Biochemist: The target is 5-formyltetrahydrofolate cyclo-ligase from Roseburia: METKASIRTKYKTLRNAMPENIVREESQRICQNISTWEIFQKAQNCFFYYPLGKEASLLPFFKESIQKRAAFPRVRGEEMDFCEVNSTDDFQEGYFHVMEPKDEIPAMDLAELEQEKTIVFTPGLVFDINGGRSGYGKGFYDRFFQKYKKVIRVGIALSCQLAEQVPMETHDISMDYLVTPEKIYKVTDNRDENK

The starting nanobody, numbered sequentially like the target, is: QVQLVESGGGLVQAGGSLRLSCAASGSFSDIMGMGWYRQAPGKQRELVATIYRGGNTYYADSVKGRFTISRDNAKNTVYLQMNSLKPEDTAVYYCRHLDIRDDKAIDYWGQGTQVTVSS

Structural biologist: All structures and binding outcomes here are computed predictions, not experimental measurements.

Biochemist: The first design is Y52->L/Y58->F in the binder's CDR2. Y52 packs against target M18, S159 and C160, while Y58 rests on I22 and E26 and hydrogen-bonds to E25. Does the pair weaken predicted binding?

Structural biologist: Yes, greatly, and no reliable pose emerges. Losing the ring at 52 or the hydroxyl at 58 could matter, but this design can't separate them. The starting sequence remains the current lead.

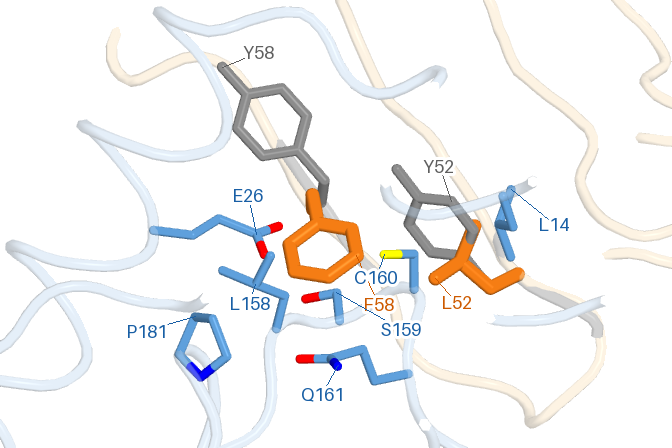
Y52->L/Y58->F overlaid on the earlier pose near target L14, E26, S159 and C160, with old side chains gray, new ones orange and target residues blue. Dashes in these pictures mark polar contacts in a single prediction; the text counts only contacts that most of the models share.

Biochemist: K104 in CDR3 only grazes target T13. Would K104->S lose grip in the model?

Structural biologist: Yes, its predicted grip loosens sharply, leaving no dependable pose. So faint a contact doesn't explain that. The lysine stays.

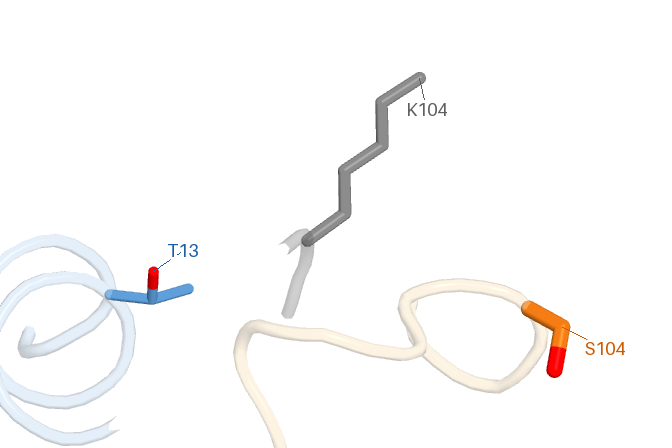
K104->S overlaid on the earlier pose beside target T13.

Biochemist: I100, also in CDR3, packs against target T13. Is I100->P predicted to bind more strongly or more weakly?

Structural biologist: Far more weakly, and it can't be placed with confidence. Proline may distort the loop or remove useful hydrophobic packing, so isoleucine is retained.

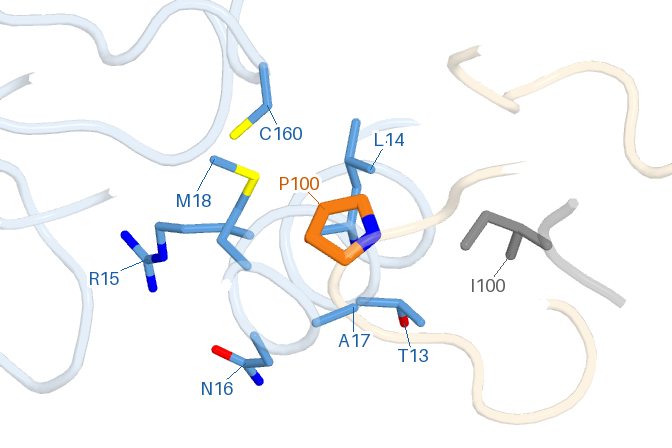
I100->P overlaid on the earlier pose near target T13, L14 and A17.

Biochemist: M32 in CDR1 lies against target K10, Y11 and L14. Does M32->V weaken computed binding?

Structural biologist: Yes, severely, and the docking becomes uncertain. Short, branched valine probably can't span those helix residues as flexible methionine does. The current lead is unchanged.

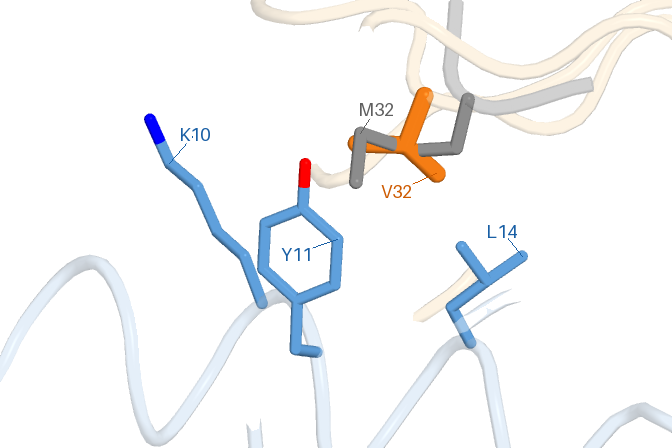
M32->V with target K10, Y11 and L14.

Biochemist: R53 in CDR2 sits near another positive charge, target K10. Would R53->P be expected to lose grip?

Structural biologist: No, its predicted grip tightens greatly. Proline just brushes target Y11, so the gain likely comes from relieving repulsion, and perhaps from stiffening the loop. This becomes the current lead.

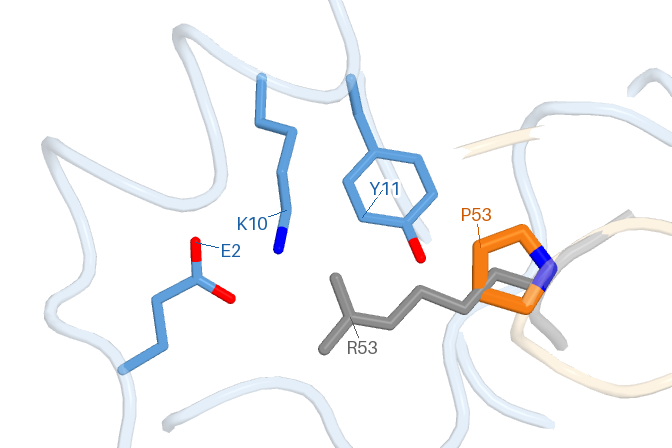
R53->P with target E2, K10 and Y11.

Biochemist: D103 in CDR3 packs against target T9. Stronger or weaker predicted binding for D103->F?

Structural biologist: Weaker. Phenylalanine still meets T9 but finds no new partner, so a bulky hydrophobic ring may be poorly suited beside this small polar residue. Aspartate stays.

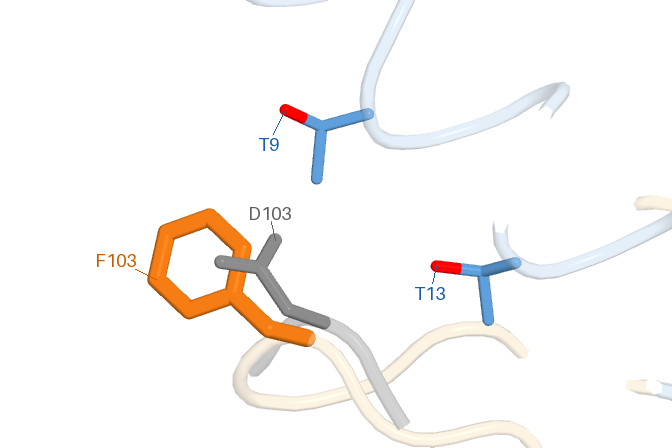
D103->F with target T9 and T13.

Biochemist: G33 in CDR1 has no consistent contact with the target. Does G33->A weaken modelled binding?

Structural biologist: No, it strengthens it. Alanine makes no lasting contact either, so the interface offers no direct explanation, though it might steady the backbone next to binder M32. The current lead now carries R53->P/G33->A.

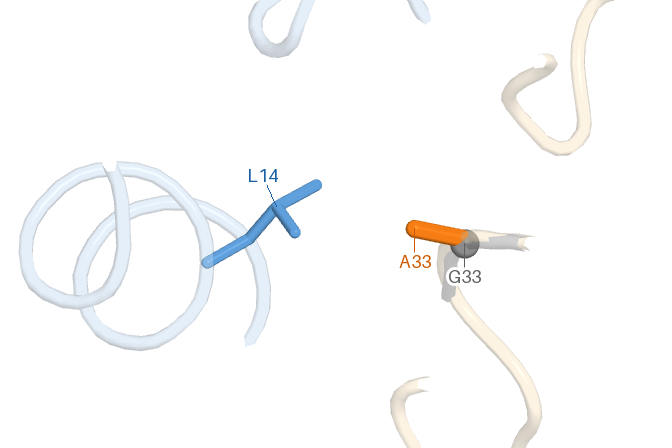
G33->A with target L14.

Biochemist: Back to binder D103, against target T9. Would D103->N lose grip in the prediction?

Structural biologist: No, its predicted grip stays about the same. Asparagine keeps the T9 contact. Taken with the phenylalanine result, that suggests small size or polarity matters more than charge. The substitution isn't carried forward.

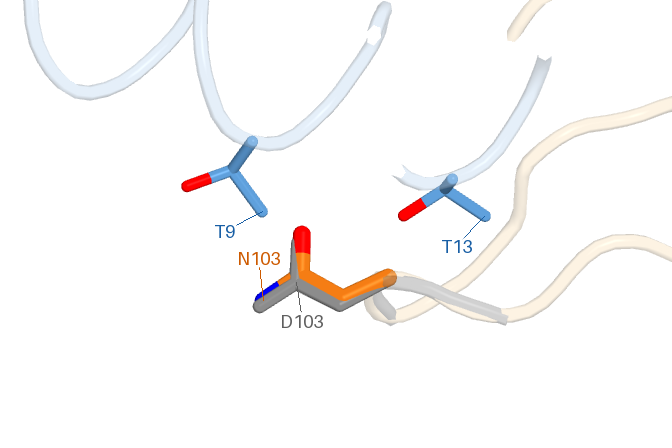
D103->N with target T9 and T13.

Biochemist: D30 in CDR1 forms a salt bridge with target K10. Is computed binding stronger or weaker with D30->L?

Structural biologist: Weaker. Leucine packs against K10 but can't pair with its charge, and this particular packing apparently doesn't make up the difference. The current lead keeps aspartate.

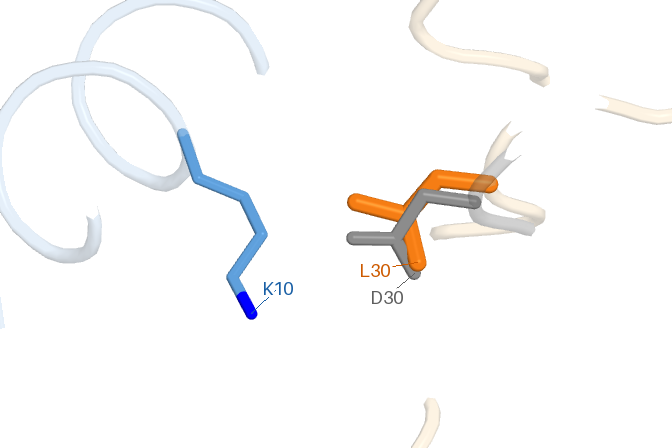
D30->L with target K10.

Biochemist: Binder Y52 now rests on target L14, S159 and C160. Does Y52->I weaken predicted binding?

Structural biologist: Yes, drastically, with no trustworthy pose. The long aromatic side chain probably bridges the target's helix and loop in a way isoleucine can't. The earlier leucine may have had the same problem. Tyrosine stays.

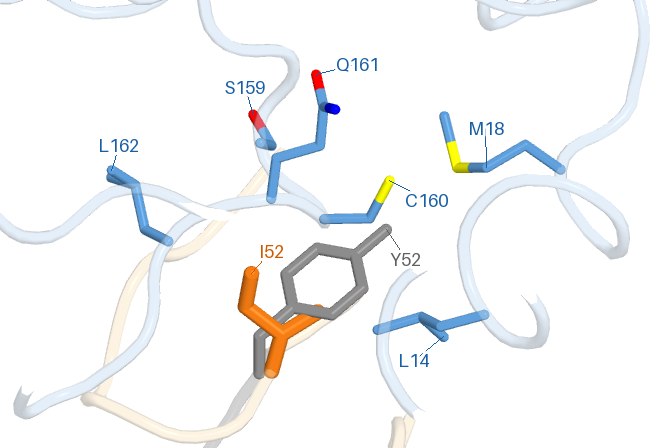
Y52->I overlaid on the earlier pose near target L14, M18, S159 and C160.

Biochemist: Binder I100 now packs against target K10, T13 and L14. Would I100->Q lose grip in the model?

Structural biologist: Yes, its predicted grip loosens greatly. Glutamine hydrogen-bonds to T13 but gives up isoleucine's packing. Binder M32, Y58 and L98 lose contact with target Y11, E26 and L14, respectively, although binder M32 gains target T13 and binder P53 gains target L14. Along with proline's result, this suggests the site needs well-fitted hydrophobic bulk. Isoleucine remains.

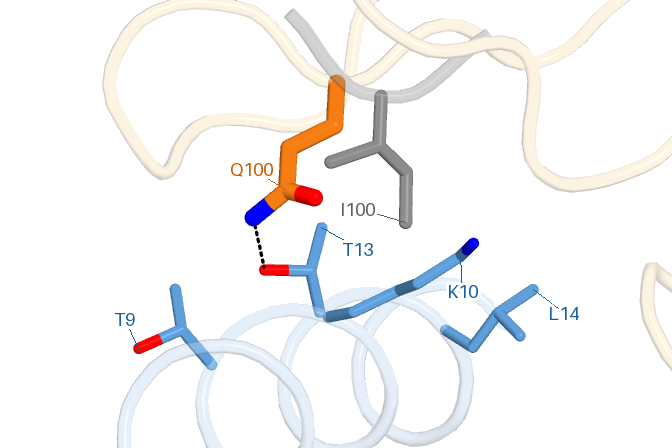
I100->Q with target T9, K10, T13 and L14.

Biochemist: Next is Y58->R/A105->F. Binder Y58 packs on target I22 and E26 and hydrogen-bonds to E25, while A105 in CDR3 skims target T13 and A17. Stronger or weaker in the prediction?

Structural biologist: Much weaker, and the model settles on no convincing pose. Arginine might fit poorly despite the nearby glutamates, or phenylalanine might crowd the helix. Neither can be singled out, and neither is kept.

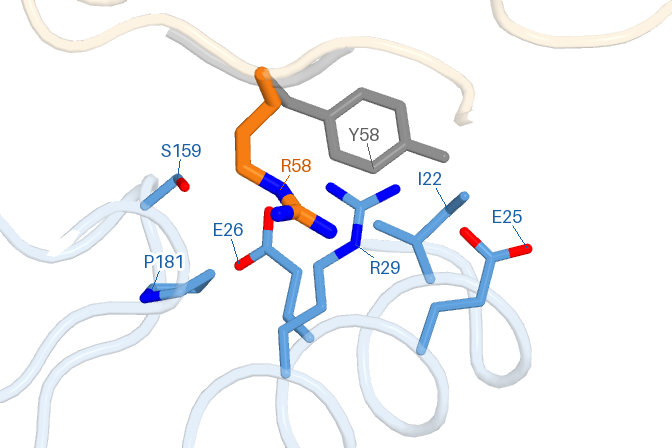
Y58->R overlaid on the earlier pose near target I22, E25, E26 and R29.

Biochemist: In CDR2, G54 lightly touches target L162 and E164, while N56 packs on L162 and hydrogen-bonds to the backbone of target S159. Does G54->A/N56->S weaken computed binding?

Structural biologist: No, it strengthens it. Alanine packs against target A163 and E164. Serine preserves the hydrogen bond and nestles against both S159 and L162. The backbone of binder D103 also gains a hydrogen bond to target T13. Small side chains seem to fit this target loop snugly, though neither substitution can take the credit alone. Both join the current lead.

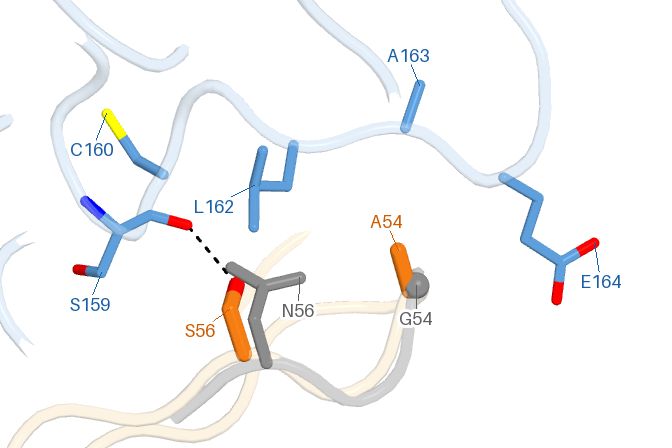
G54->A/N56->S with target S159, L162, A163 and E164.

Biochemist: M34 in CDR1 makes no regular contact with the target. Would M34->K be expected to lose grip?

Structural biologist: No, its predicted grip is about unchanged. Lysine doesn't engage the target either, which may explain the indifference, although the hydrogen bond from binder D103 to target T13 disappears. Methionine stays.

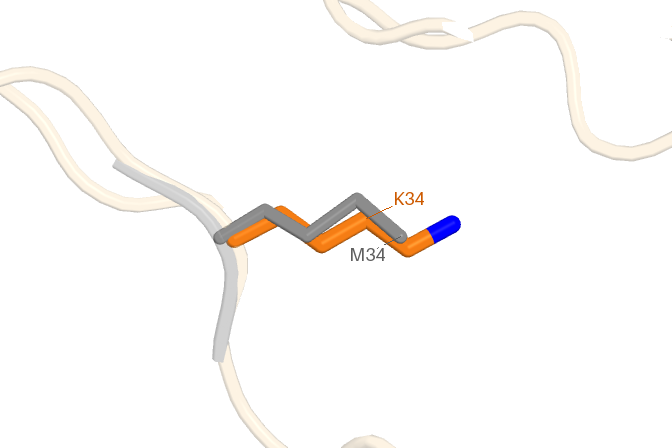
M34->K, with no target residue close enough to be drawn.

Biochemist: Binder S56 hydrogen-bonds to target S159's backbone and packs on S159 and L162. Stronger or weaker modelled binding for S56->L?

Structural biologist: Weaker. Leucine keeps the packing and reaches target T180, and binder T57 gains hydrogen bonds to target E182. But the bond to S159 goes, as does binder A54's contact with target E164. Asparagine and serine both make that backbone bond, so a compact polar group probably suits this position. Serine is retained.

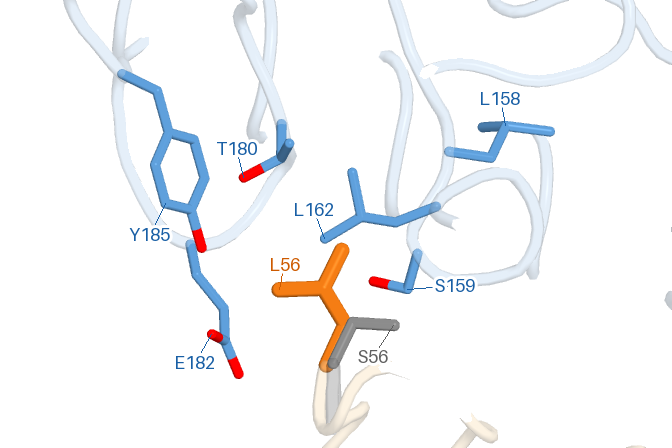
S56->L with target S159, L162, T180 and E182.

Biochemist: Binder D30 still has its salt bridge to target K10. Does D30->I weaken predicted binding?

Structural biologist: No, it looks essentially unaffected. Isoleucine packs against K10 instead, so the salt bridge appears replaceable. The contacts don't explain why leucine fares worse, and the two substitutions sit in different leads. Aspartate stays.

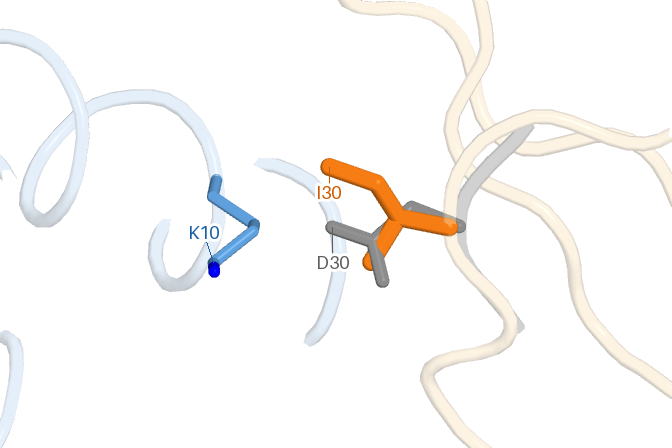
D30->I with target K10.

Biochemist: Which design is best overall?

Structural biologist: The one carrying G33->A/R53->P/G54->A/N56->S, with a confidently modelled interface and far better predicted binding than the start: QVQLVESGGGLVQAGGSLRLSCAASGSFSDIMAMGWYRQAPGKQRELVATIYPAGSTYYADSVKGRFTISRDNAKNTVYLQMNSLKPEDTAVYYCRHLDIRDDKAIDYWGQGTQVTVSS

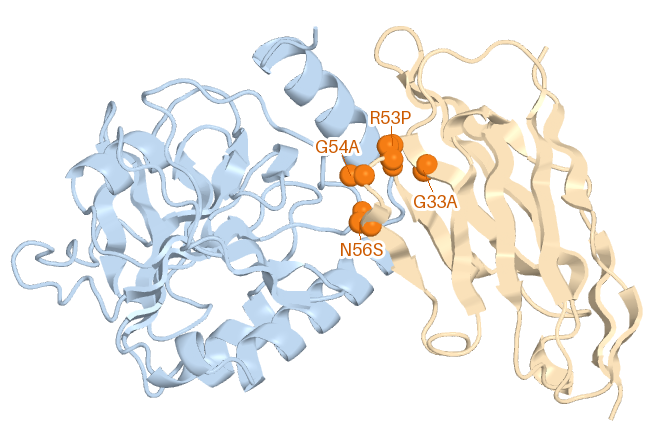
The whole final complex, with the target pale blue, the binder pale orange and side chains that differ from the start as orange spheres.

Biochemist: What does this target want from a binder?

Structural biologist: The predictions favor hydrophobic cover for the target helix around K10 to L14, supplied by binder M32, L98 and I100, with the aromatic Y52 reaching across to target S159 and C160. Along that target loop, they favor binder A54 together with a small hydrogen-bonding residue at 56. They also prefer proline to arginine at binder 53, near target K10, and alanine to glycine at 33.

Binder Y58 meets target I22, E25 and E26, while binder Y59 and D61 engage target R29, although none of the three is tested alone. Binder 103 takes aspartate or asparagine, and 30 takes aspartate or isoleucine.

The predictions argue against shorter aliphatic side chains at binder 32 and 52, proline or glutamine at 100, leucine at 30 or 56, and phenylalanine at 103. They also favor keeping K104, even though it scarcely meets the target.